# Fitting an antibody to a charged, helical patch

How does an antibody grip a surface where acidic and basic side chains sit close together? Charges need partners, polar groups need hydrogen bonds to replace the water they lose, and small alanines leave only shallow places to pack against. That is the problem posed by this largely helical site on a bacterial enamine/imine deaminase.

Target sequence: MEKVGAYSRAVVDGDWVFVSGCGGHDYVTGAISEDVAEQAAQAFRNIASALDKAGAELADVVRISLILSDAADYPKVAPVLRDNLDKVRPACTAWVAPLMDPRMKIEIEVTARHDRQASRS

Starting antibody variable domains, heavy and light: VH: EVQLVESGGGLVQPGGSLRLSCAASGFTFSSYYMHWVRQAPGKGLEWVAYIRSDRGRTSYADSVKGRFTISADTSKNTAYLQMNSLRAEDTAVYYCARSEIDPNIYLDYWGQGTLVTVSS VL: DIQMTQSPSSLSASVGDRVTITCRASQSTSGLVAWYQQKPGKAPKLLIYSDNTLHSGVPSRFSGSRSGTDFTLTISSLQPEDFATYYCQQFSLYSRTLTFGQGTKVEIK

Predicted starting complex, target first:
């Protein structure tokens, strides 16, 4: 997908890390769950992998964008959001739109800054 | 082939200090998290800490925070565990293990371990 | 912190039996589960990662699965060399900590 679309999974610029929108795809197998909560969990695994490669972690996230194909799915993904972000508490924008792959029910984009989270007590 | 060789274990009194080393070879050290996992006699596995070899970011189990410090020297392909304020419950075999730098963490190679005994 | 509770804590089975070990996470997380085998006096060895992927060289009689917060290791036909203690492990993406289950000892008659 990245080769076709002429974009990077993540871009590092100084202290900033910009992660491209991640869906619920397993990037090794191409599989995607029909369950929106599992798509969200996989999207966070994909995001965490991109952050690791860029030398960052979920605790460094300062901004998140959520795109849902159906507003009714938000209660189903909320527990996954809390599991990954409750103590991070990034600025958040969410909206509803058709996604580029009709199997996608959610897409998540994050921006991180190195050292956002200085300690974990 | 991958080798992880722990050293530095021994007998130490409560409140004492000890430094463990894990000499690594056979892989690109900077591409891995290095971990310490311990096992008390007759007990299960307890993860202790990791370090990201290329950037020095760390994480610790609550049971050792403030007392143990993990570090790495990439020029020597060696990870270290500095253990201070040792307690009897720190008695264990300490294993070094690795995982690729990726949040899907699994410990694909383990050393043979070094015994630390904390006894008065 | 996530707790991983294994059951049973020990079991005894005959060669050829199907053995099932369950690990339950105390809360839902996005982390995947790995399984390890440890024989007495030896370091643990990775069996399964990412819930259900066999590590290189692991016999196909081993398999893993997930249902919600329940994770299962299955040995389809127990062999004499499978006498060992088995551990599950999960990693928390946010807290960046690993948690092992307490272990399941498998004894063969």
């Amino acid at each position: 997908m990245e080769k076709v679309g002429a974009y990077s999974r993540a871009v590092v610029d100084g202290d900033w890390v910009f992660v491209s929108g991640c869906g619920g795809h397993d990037y090794v197998t191409g599989a995607i769950s029909e369950d929106v909560a599992e798509q969200a969990a996989q999207a966070f695994r994909n995001i965490a992998s991109a952050l690791d490669k860029a030398g960052a972690e979920l605790a460094d996230v300062v901004r998140i964008s959520l795109i849902l194909s159906d507003a009714a799915d938000y209660p189903k993904v909320a527990p996954v959001l809390r599991d990954n972000l409750d103590k991070v508490r990034p600025a958040c924008t969410a909206w509803v739109a058709p996604l580029m792959d009709p199997r996608m029910k959610i897409e998540i984009e994050v921006t991180a800054r190195h050292d956002r989270q200085a300690s974990r007590s | 082939e991958v080798q992880l060789v722990e050293s530095g274990g021994g007998l130490v009194q409560p409140g004492g200090s000890l430094r463990l080393s894990c000499a690594a070879s056979g892989f690109t050290f900077s591409s891995y998290y290095m971990h310490w996992v311990r096992q008390a006699p007759g007990k299960g596995l307890e993860w202790v800490a990791y370090i990201r070899s290329d950037r020095g970011r760390t994480s610790y189990a609550d049971s050792v925070k403030g007392r143990f410090t993990i570090s790495a020297d990439t020029s020597k392909n060696t990870a270290y565990l500095q253990m201070n304020s040792l307690r009897a419950e720190d008695t264990a075999v300490y294993y070094c293990a690795r995982s690729e730098i990726d949040p899907n963490i699994y410990l694909d190679y383990w050393g043979q371990g070094t015994l630390v005994t904390v006894s008065s | 912190d996530i707790q991983m509770t294994q059951s049973p804590s020990s079991l005894s089975a005959s060669v050829g039996d199907r053995v099932t070990i369950t690990c339950r996470a105390s809360q839902s997380t996005s982390g995947l589960v790995a399984w390890y085998q440890q024989k007495p006096g030896k370091a643990p060895k990775l069996l399964i990662y990412s819930d259900n992927t066999l590590h290189s060289g692991v016999p196909s009689r081993f398999s893993g699965s997930r249902s919600g917060t329940d994770f299962t290791l299955t040995i389809s036909s127990l062999q004499p060399e499978d006498f060992a203690t088995y551990y599950c492990q999960q990693f928390s993406l946010y807290s960046r900590t690993l948690t092992f289950g307490q272990g399941t000892k498998v004894e063969i008659k």

Every structure here is predicted, and every verdict on binding is computed from those structures rather than measured. Numbering runs sequentially along each chain.

At the start, the heavy chain meets target Ser49, Asp52 and the loop from Gly55 to Glu57. The light chain lies across target Ala41, Arg45, Asp83 and Asn84, and also reaches Asp52 and Glu57. Each step mutates the parent, meaning the best design so far.

## Step 1: heavy-chain Pro103Met; light-chain Ser28Gly, Ser30Gln and Tyr94Pro

Do these four mutations help, hurt or leave predicted binding alone?

Result: They hurt badly.

In the parent, light-chain Ser30 packs against target Ala41 and hydrogen-bonds to Asn84 and, through backbone, to Arg45 and Asp83. Glutamine may be too long for that niche. The mutations also disturb heavy-chain Pro103 on the target helix and light-chain Tyr94 against target Ala59, Lys87 and Val88. The variant has no reliable pose, so blame cannot be assigned.

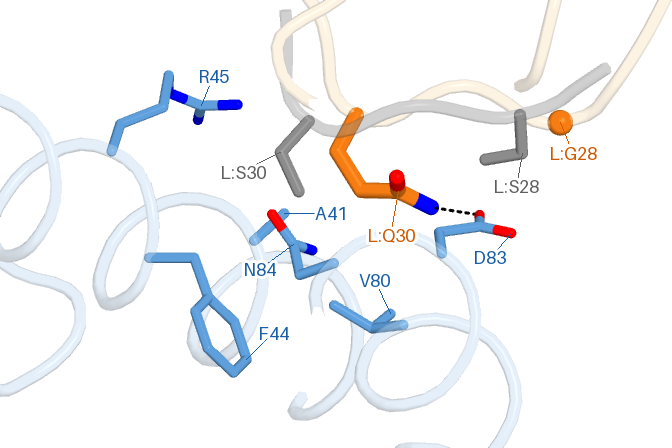
Light-chain Ser30Gln and Ser28Gly near target Ala41, Arg45, Asp83 and Asn84, with old side chains gray, new ones orange and target residues blue. Only one of the repeated predictions is pictured each time, with dashes for its possible hydrogen bonds; only those that persist from model to model count as bonds in the text.

## Step 2: light-chain Ser30Pro and Ser95Tyr

Judge this double mutant: does predicted binding drop?

Result: Yes, it drops sharply.

Proline has neither serine's hydroxyl nor its backbone NH, so it probably cannot sustain the hydrogen bonds at light-chain position 30. Light-chain Ser95 has no stable target contact, though a bulky tyrosine could disturb its loop. No trustworthy pose emerges.

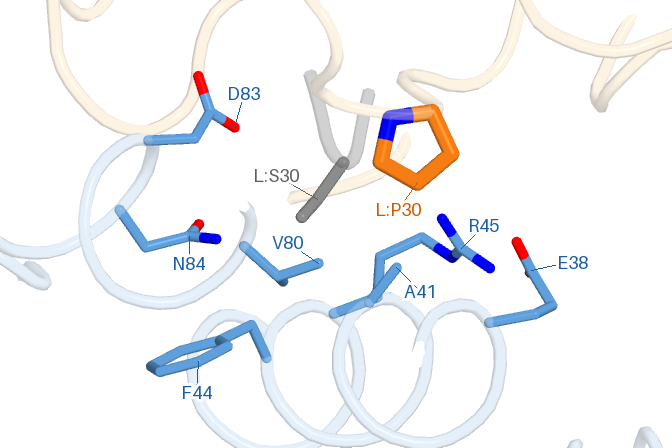
Light-chain Ser30Pro laid onto the parent's pose, near target Ala41, Arg45, Asp83 and Asn84.

## Step 3: heavy-chain Tyr50Asn and Pro103Leu

Should we expect this pair to boost binding?

Result: No, expect a decline.

Heavy-chain Pro103, in CDR-H3, rests against target Ala48, Ser49 and Asp52. Leucine stays nonpolar but gives up the ring that may hold the loop in shape. Heavy-chain Tyr50 only grazes target Glu57, yet could support neighbouring loops. The variant's placement is too uncertain to test either idea.

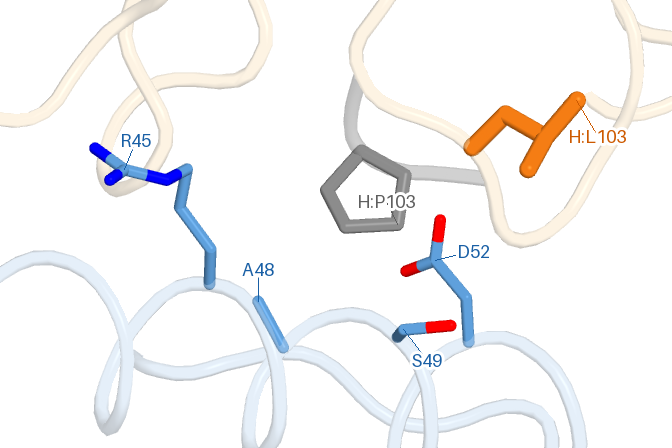
Heavy-chain Pro103Leu laid onto the parent's pose, beside target Arg45, Ala48, Ser49 and Asp52.

## Step 4: light-chain Leu93Arg and Tyr94Arg

Is predicted binding lower or higher with these two arginines?

Result: Much lower.

In CDR-L3, Leu93 packs against target Arg45 and Ala48, while Tyr94 reaches target Lys87. The mutations put positive charges where uncharged side chains lie against basic ones. Repulsion is a plausible cause, although the model finds no convincing pose.

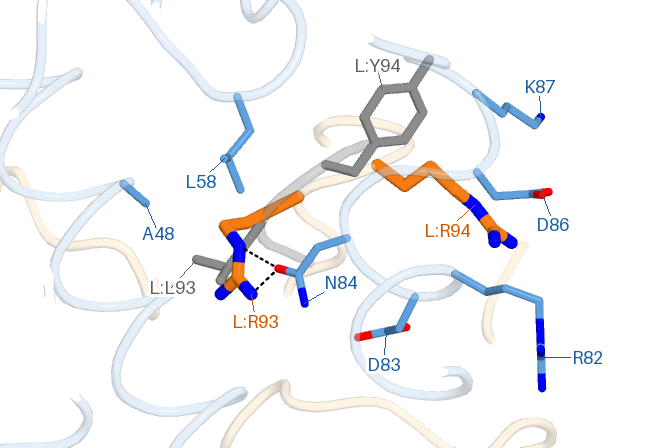
Light-chain Leu93Arg and Tyr94Arg near target Ala48, Asn84 and Lys87.

## Step 5: heavy-chain Arg55Lys and Asp102Leu; light-chain Leu32Lys and Ser95Pro

How does this set rate in the prediction: helpful, harmful or neutral?

Result: Harmful.

Heavy-chain Asp102 hydrogen-bonds to target Ser49, which a leucine side chain cannot do. Light-chain Leu32 packs against target Arg45, where lysine would bring a like charge. Either could matter, but the other two mutations and an unsettled pose leave the cause open.

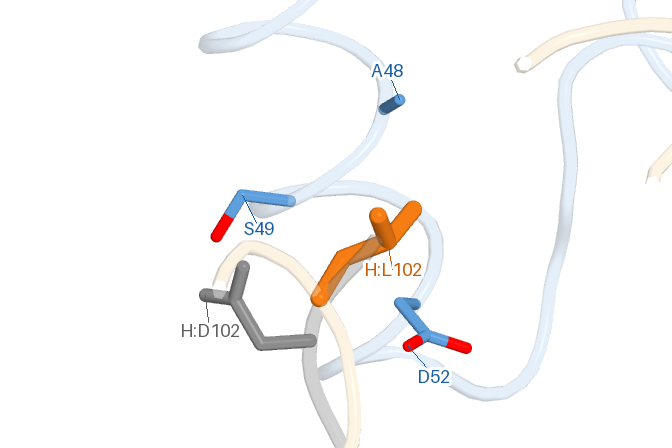
Heavy-chain Asp102Leu beside target Ala48, Ser49 and Asp52.

## Step 6: heavy-chain Arg57Phe and Asp102Asn

Does modelled binding fall for this variant?

Result: Yes, steeply.

Heavy-chain Arg57, in CDR-H2, forms salt bridges with target Glu57 and Asp60. Phenylalanine offers those acids no charge partner, a likely cost. Asparagine at heavy-chain position 102 looks gentler, but is not tested alone, and the variant cannot be placed with confidence.

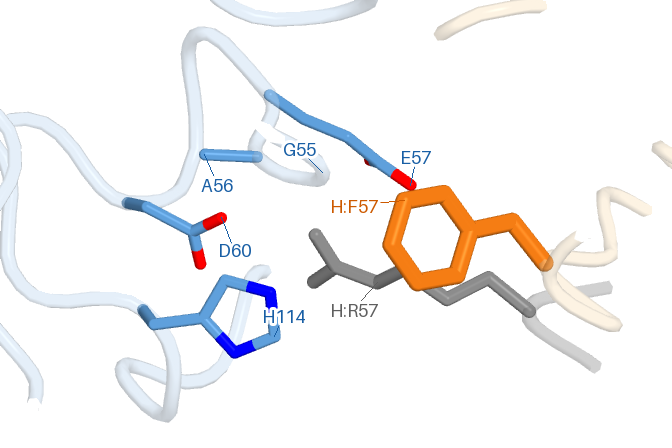
Heavy-chain Arg57Phe near target Gly55, Glu57 and Asp60.

## Step 7: heavy-chain Arg55Gln and Leu107Phe

Is a boost in binding expected from these two mutations?

Result: Yes, a boost is likely.

Heavy-chain Arg55 simply packs against target Gly55, whereas glutamine hydrogen-bonds to that residue's backbone. A neutral amide seems well suited to such exposed backbone. Heavy-chain position 107 has no lasting target contact as leucine or phenylalanine, but could contribute indirectly. Both mutations pass into the new parent.

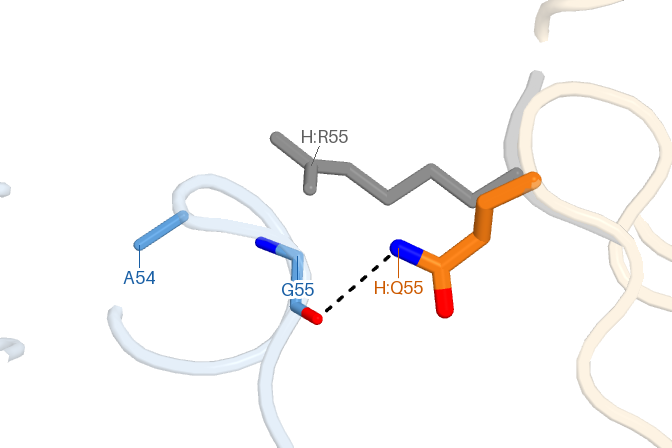
Heavy-chain Arg55Gln beside target Ala54 and Gly55.

## Step 8: heavy-chain Arg57Leu; light-chain Tyr94Glu

Does computed binding come out lower or higher after this pair?

Result: Far lower.

In this parent, heavy-chain Arg57 pairs with target Glu57, Asp60 and Asp115, and leucine can make none of those salt bridges. Light-chain Tyr94 packs against target Asn84 and Lys87. Glutamate might complement that lysine, but no dependable pose shows it doing so.

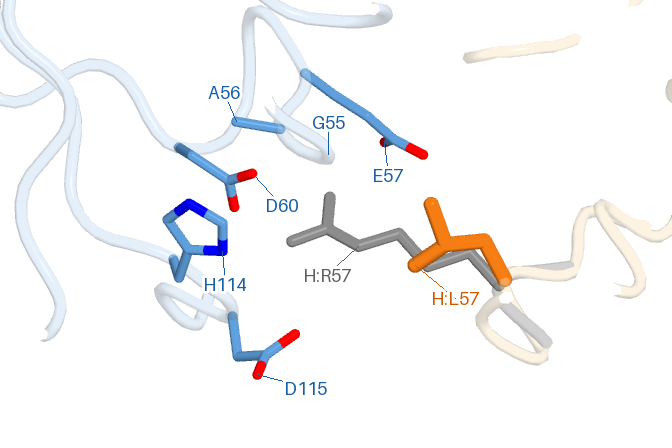
Heavy-chain Arg57Leu laid onto the parent's pose, near target Glu57, Asp60 and Asp115.

## Step 9: heavy-chain Tyr50Pro and Arg52His; light-chain Ser28Phe and Ser30Thr

Are these mutations predicted to help, hurt or do nothing?

Result: They hurt considerably.

Heavy-chain Arg52 hydrogen-bonds to the backbone of target Asp52, which the shorter histidine may not reach. Threonine keeps the hydroxyl at light-chain position 30 but adds a methyl that could crowd it. With a new proline, an added aromatic ring and no credible pose, no single culprit stands out.

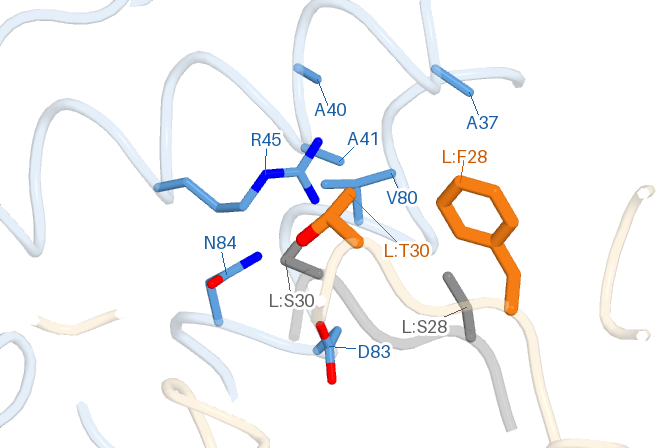
Light-chain Ser30Thr and Ser28Phe laid onto the parent's pose, near target Ala41, Arg45, Val80, Asp83 and Asn84.

## Step 10: light-chain Thr29His and Tyr94Thr

Judge this variant: does its predicted binding weaken?

Result: No, it climbs.

Light-chain Thr94 keeps tyrosine's packing against target Asn84 but leaves Lys87, while His29, like the threonine before it, only brushes target Asp83. Nearby, light-chain Ser28 gains a hydrogen bond to target Asp83, and Leu93 loses contact with target Phe44. A smaller residue at position 94 may let the loops settle differently. Both mutations are carried forward.

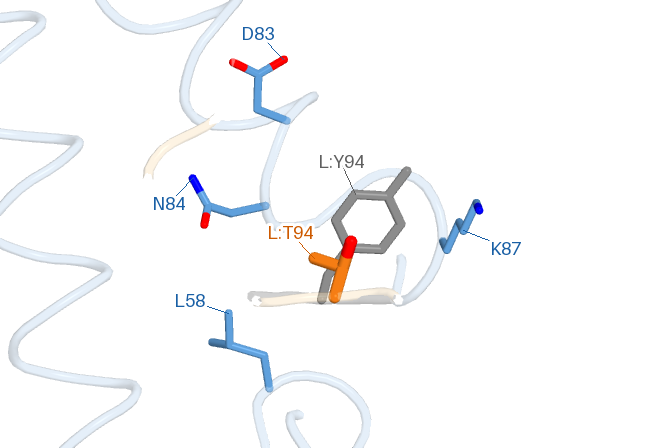
Light-chain Tyr94Thr near target Asp83, Asn84 and Lys87.

## Step 11: heavy-chain Ile101Asn and Asp108Tyr; light-chain Ser28Asn and Ser92Gly

Should we expect stronger binding from these four?

Result: Yes, a gain is predicted.

Heavy-chain Asn101 has less contact with target Asp52 than isoleucine does, and light-chain Asn28 gives up serine's hydrogen bond to target Asp83. The other two positions make no stable target contact.

Elsewhere in the heavy chain, Tyr33 gains packing against target Asp52. Gln55 moves its hydrogen bond to that residue's backbone and packs against target Gly55, while Arg52 and Asp102 each lose a hydrogen bond. These trades do not clearly explain the gain. All four mutations join the parent.

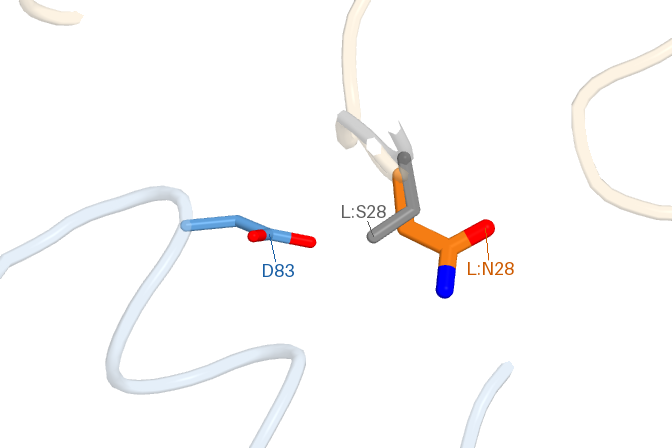
Light-chain Ser28Asn beside target Asp83.

## Step 12: heavy-chain Gln55Arg and Asn101Ile; light-chain His29Thr and Gly92Asn

Is modelled binding lower or higher after these changes?

Result: Neither; it is essentially the same.

Three mutations restore starting residues, and the pose shifts. Heavy-chain Arg55 lacks glutamine's hydrogen bond, but Ile101 packs against target Asp52 again. Heavy-chain Arg52 and Asp102 recover their hydrogen bonds, and Asp102 moves away from the like-charged target Asp52. Gains and losses appear to balance, suggesting that Gln55 is not indispensable. The parent stays.

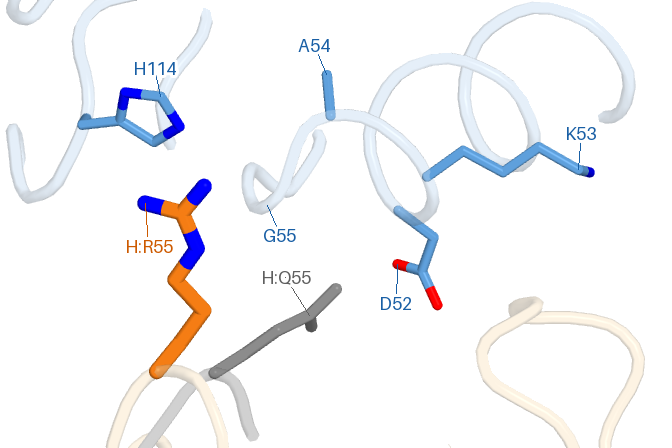
Heavy-chain Gln55Arg near target Asp52, Lys53 and Gly55.

## Step 13: heavy-chain Gly56Arg; light-chain Ser30Asp

Rate this pair's predicted effect: helps, hurts or neutral?

Result: It hurts a great deal.

Light-chain Ser30 still contacts target Ala41, Arg45 and Asn84. Aspartate might pair with the arginine, but it is larger and costly to strip of water. Heavy-chain Gly56 has no steady target contact, though its loop may need glycine's flexibility. Without a reliable pose, both explanations remain tentative.

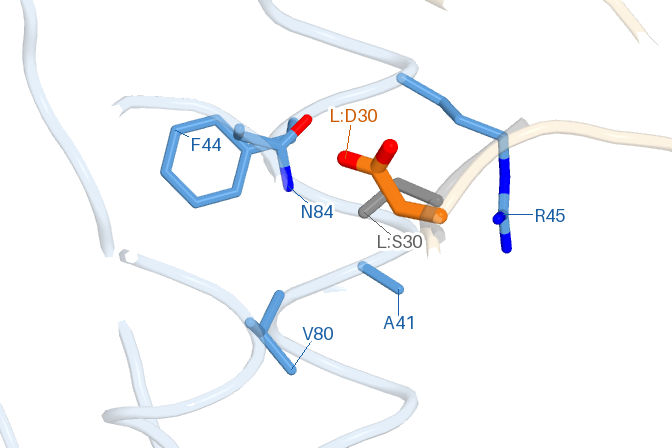
Light-chain Ser30Asp laid onto the parent's pose, near target Ala41, Arg45 and Asn84.

## Step 14: heavy-chain Asp102Leu and Pro103Glu

Does computed binding drop for this double mutant?

Result: Yes, it drops.

Heavy-chain Leu102 removes a like-charge pairing with target Asp52, but loses aspartate's packing against Ala48 and the backbone hydrogen bonds with Ser49 and Asp52. Heavy-chain Glu103 still packs against target Arg45 and adds a hydrogen bond to Ser49, while Gln55 loses both its contacts. The losses seem to outweigh the gains, and the parent stays.

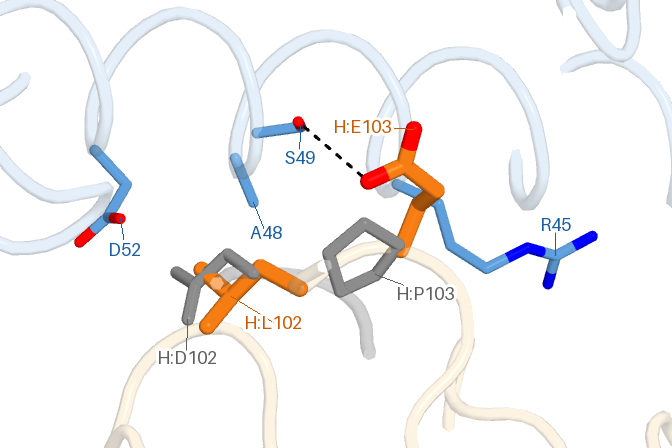
Heavy-chain Asp102Leu and Pro103Glu against target Arg45, Ala48, Ser49 and Asp52.

## What this target wants from a binder

The best design comes from step 11, with a confidently modelled interface and far better predicted binding than the start. It carries heavy-chain Arg55Gln, Ile101Asn, Leu107Phe and Asp108Tyr, and light-chain Ser28Asn, Thr29His, Ser92Gly and Tyr94Thr.

Final sequence: VH: EVQLVESGGGLVQPGGSLRLSCAASGFTFSSYYMHWVRQAPGKGLEWVAYIRSDQGRTSYADSVKGRFTISADTSKNTAYLQMNSLRAEDTAVYYCARSENDPNIYFYYWGQGTLVTVSS VL: DIQMTQSPSSLSASVGDRVTITCRASQNHSGLVAWYQQKPGKAPKLLIYSDNTLHSGVPSRFSGSRSGTDFTLTISSLQPEDFATYYCQQFGLTSRTLTFGQGTKVEIK

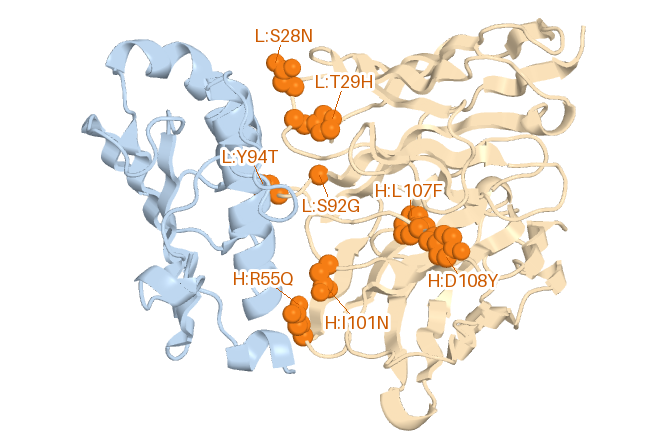
The final complex, with the target pale blue, the binder pale orange and side chains that differ from the start as orange spheres.

Because mutations always arrive in groups, each preference is an inference. The predictions favor a small hydrogen-bonding serine at light-chain position 30, against target Ala41, Arg45 and Asn84. They favor arginines at heavy-chain 57 and light-chain 96 to pair with target Glu57, and leucines at light-chain 32 and 93 to pack against target Arg45.

Along the target helix, they favor heavy-chain Asp102 and Pro103, with heavy-chain Tyr33 hydrogen-bonding to target Asp52. There is more latitude at heavy-chain 55, where glutamine or arginine can serve, and at light-chain 94, where threonine ends up hydrogen-bonding to the backbone of target Asn84.

The predictions argue against replacing light-chain Ser30 or the heavy-chain Asp102 and Pro103 pair, trading heavy-chain Arg57 for a nonpolar residue, putting charge at light-chain 94, or adding basic side chains beside target Arg45.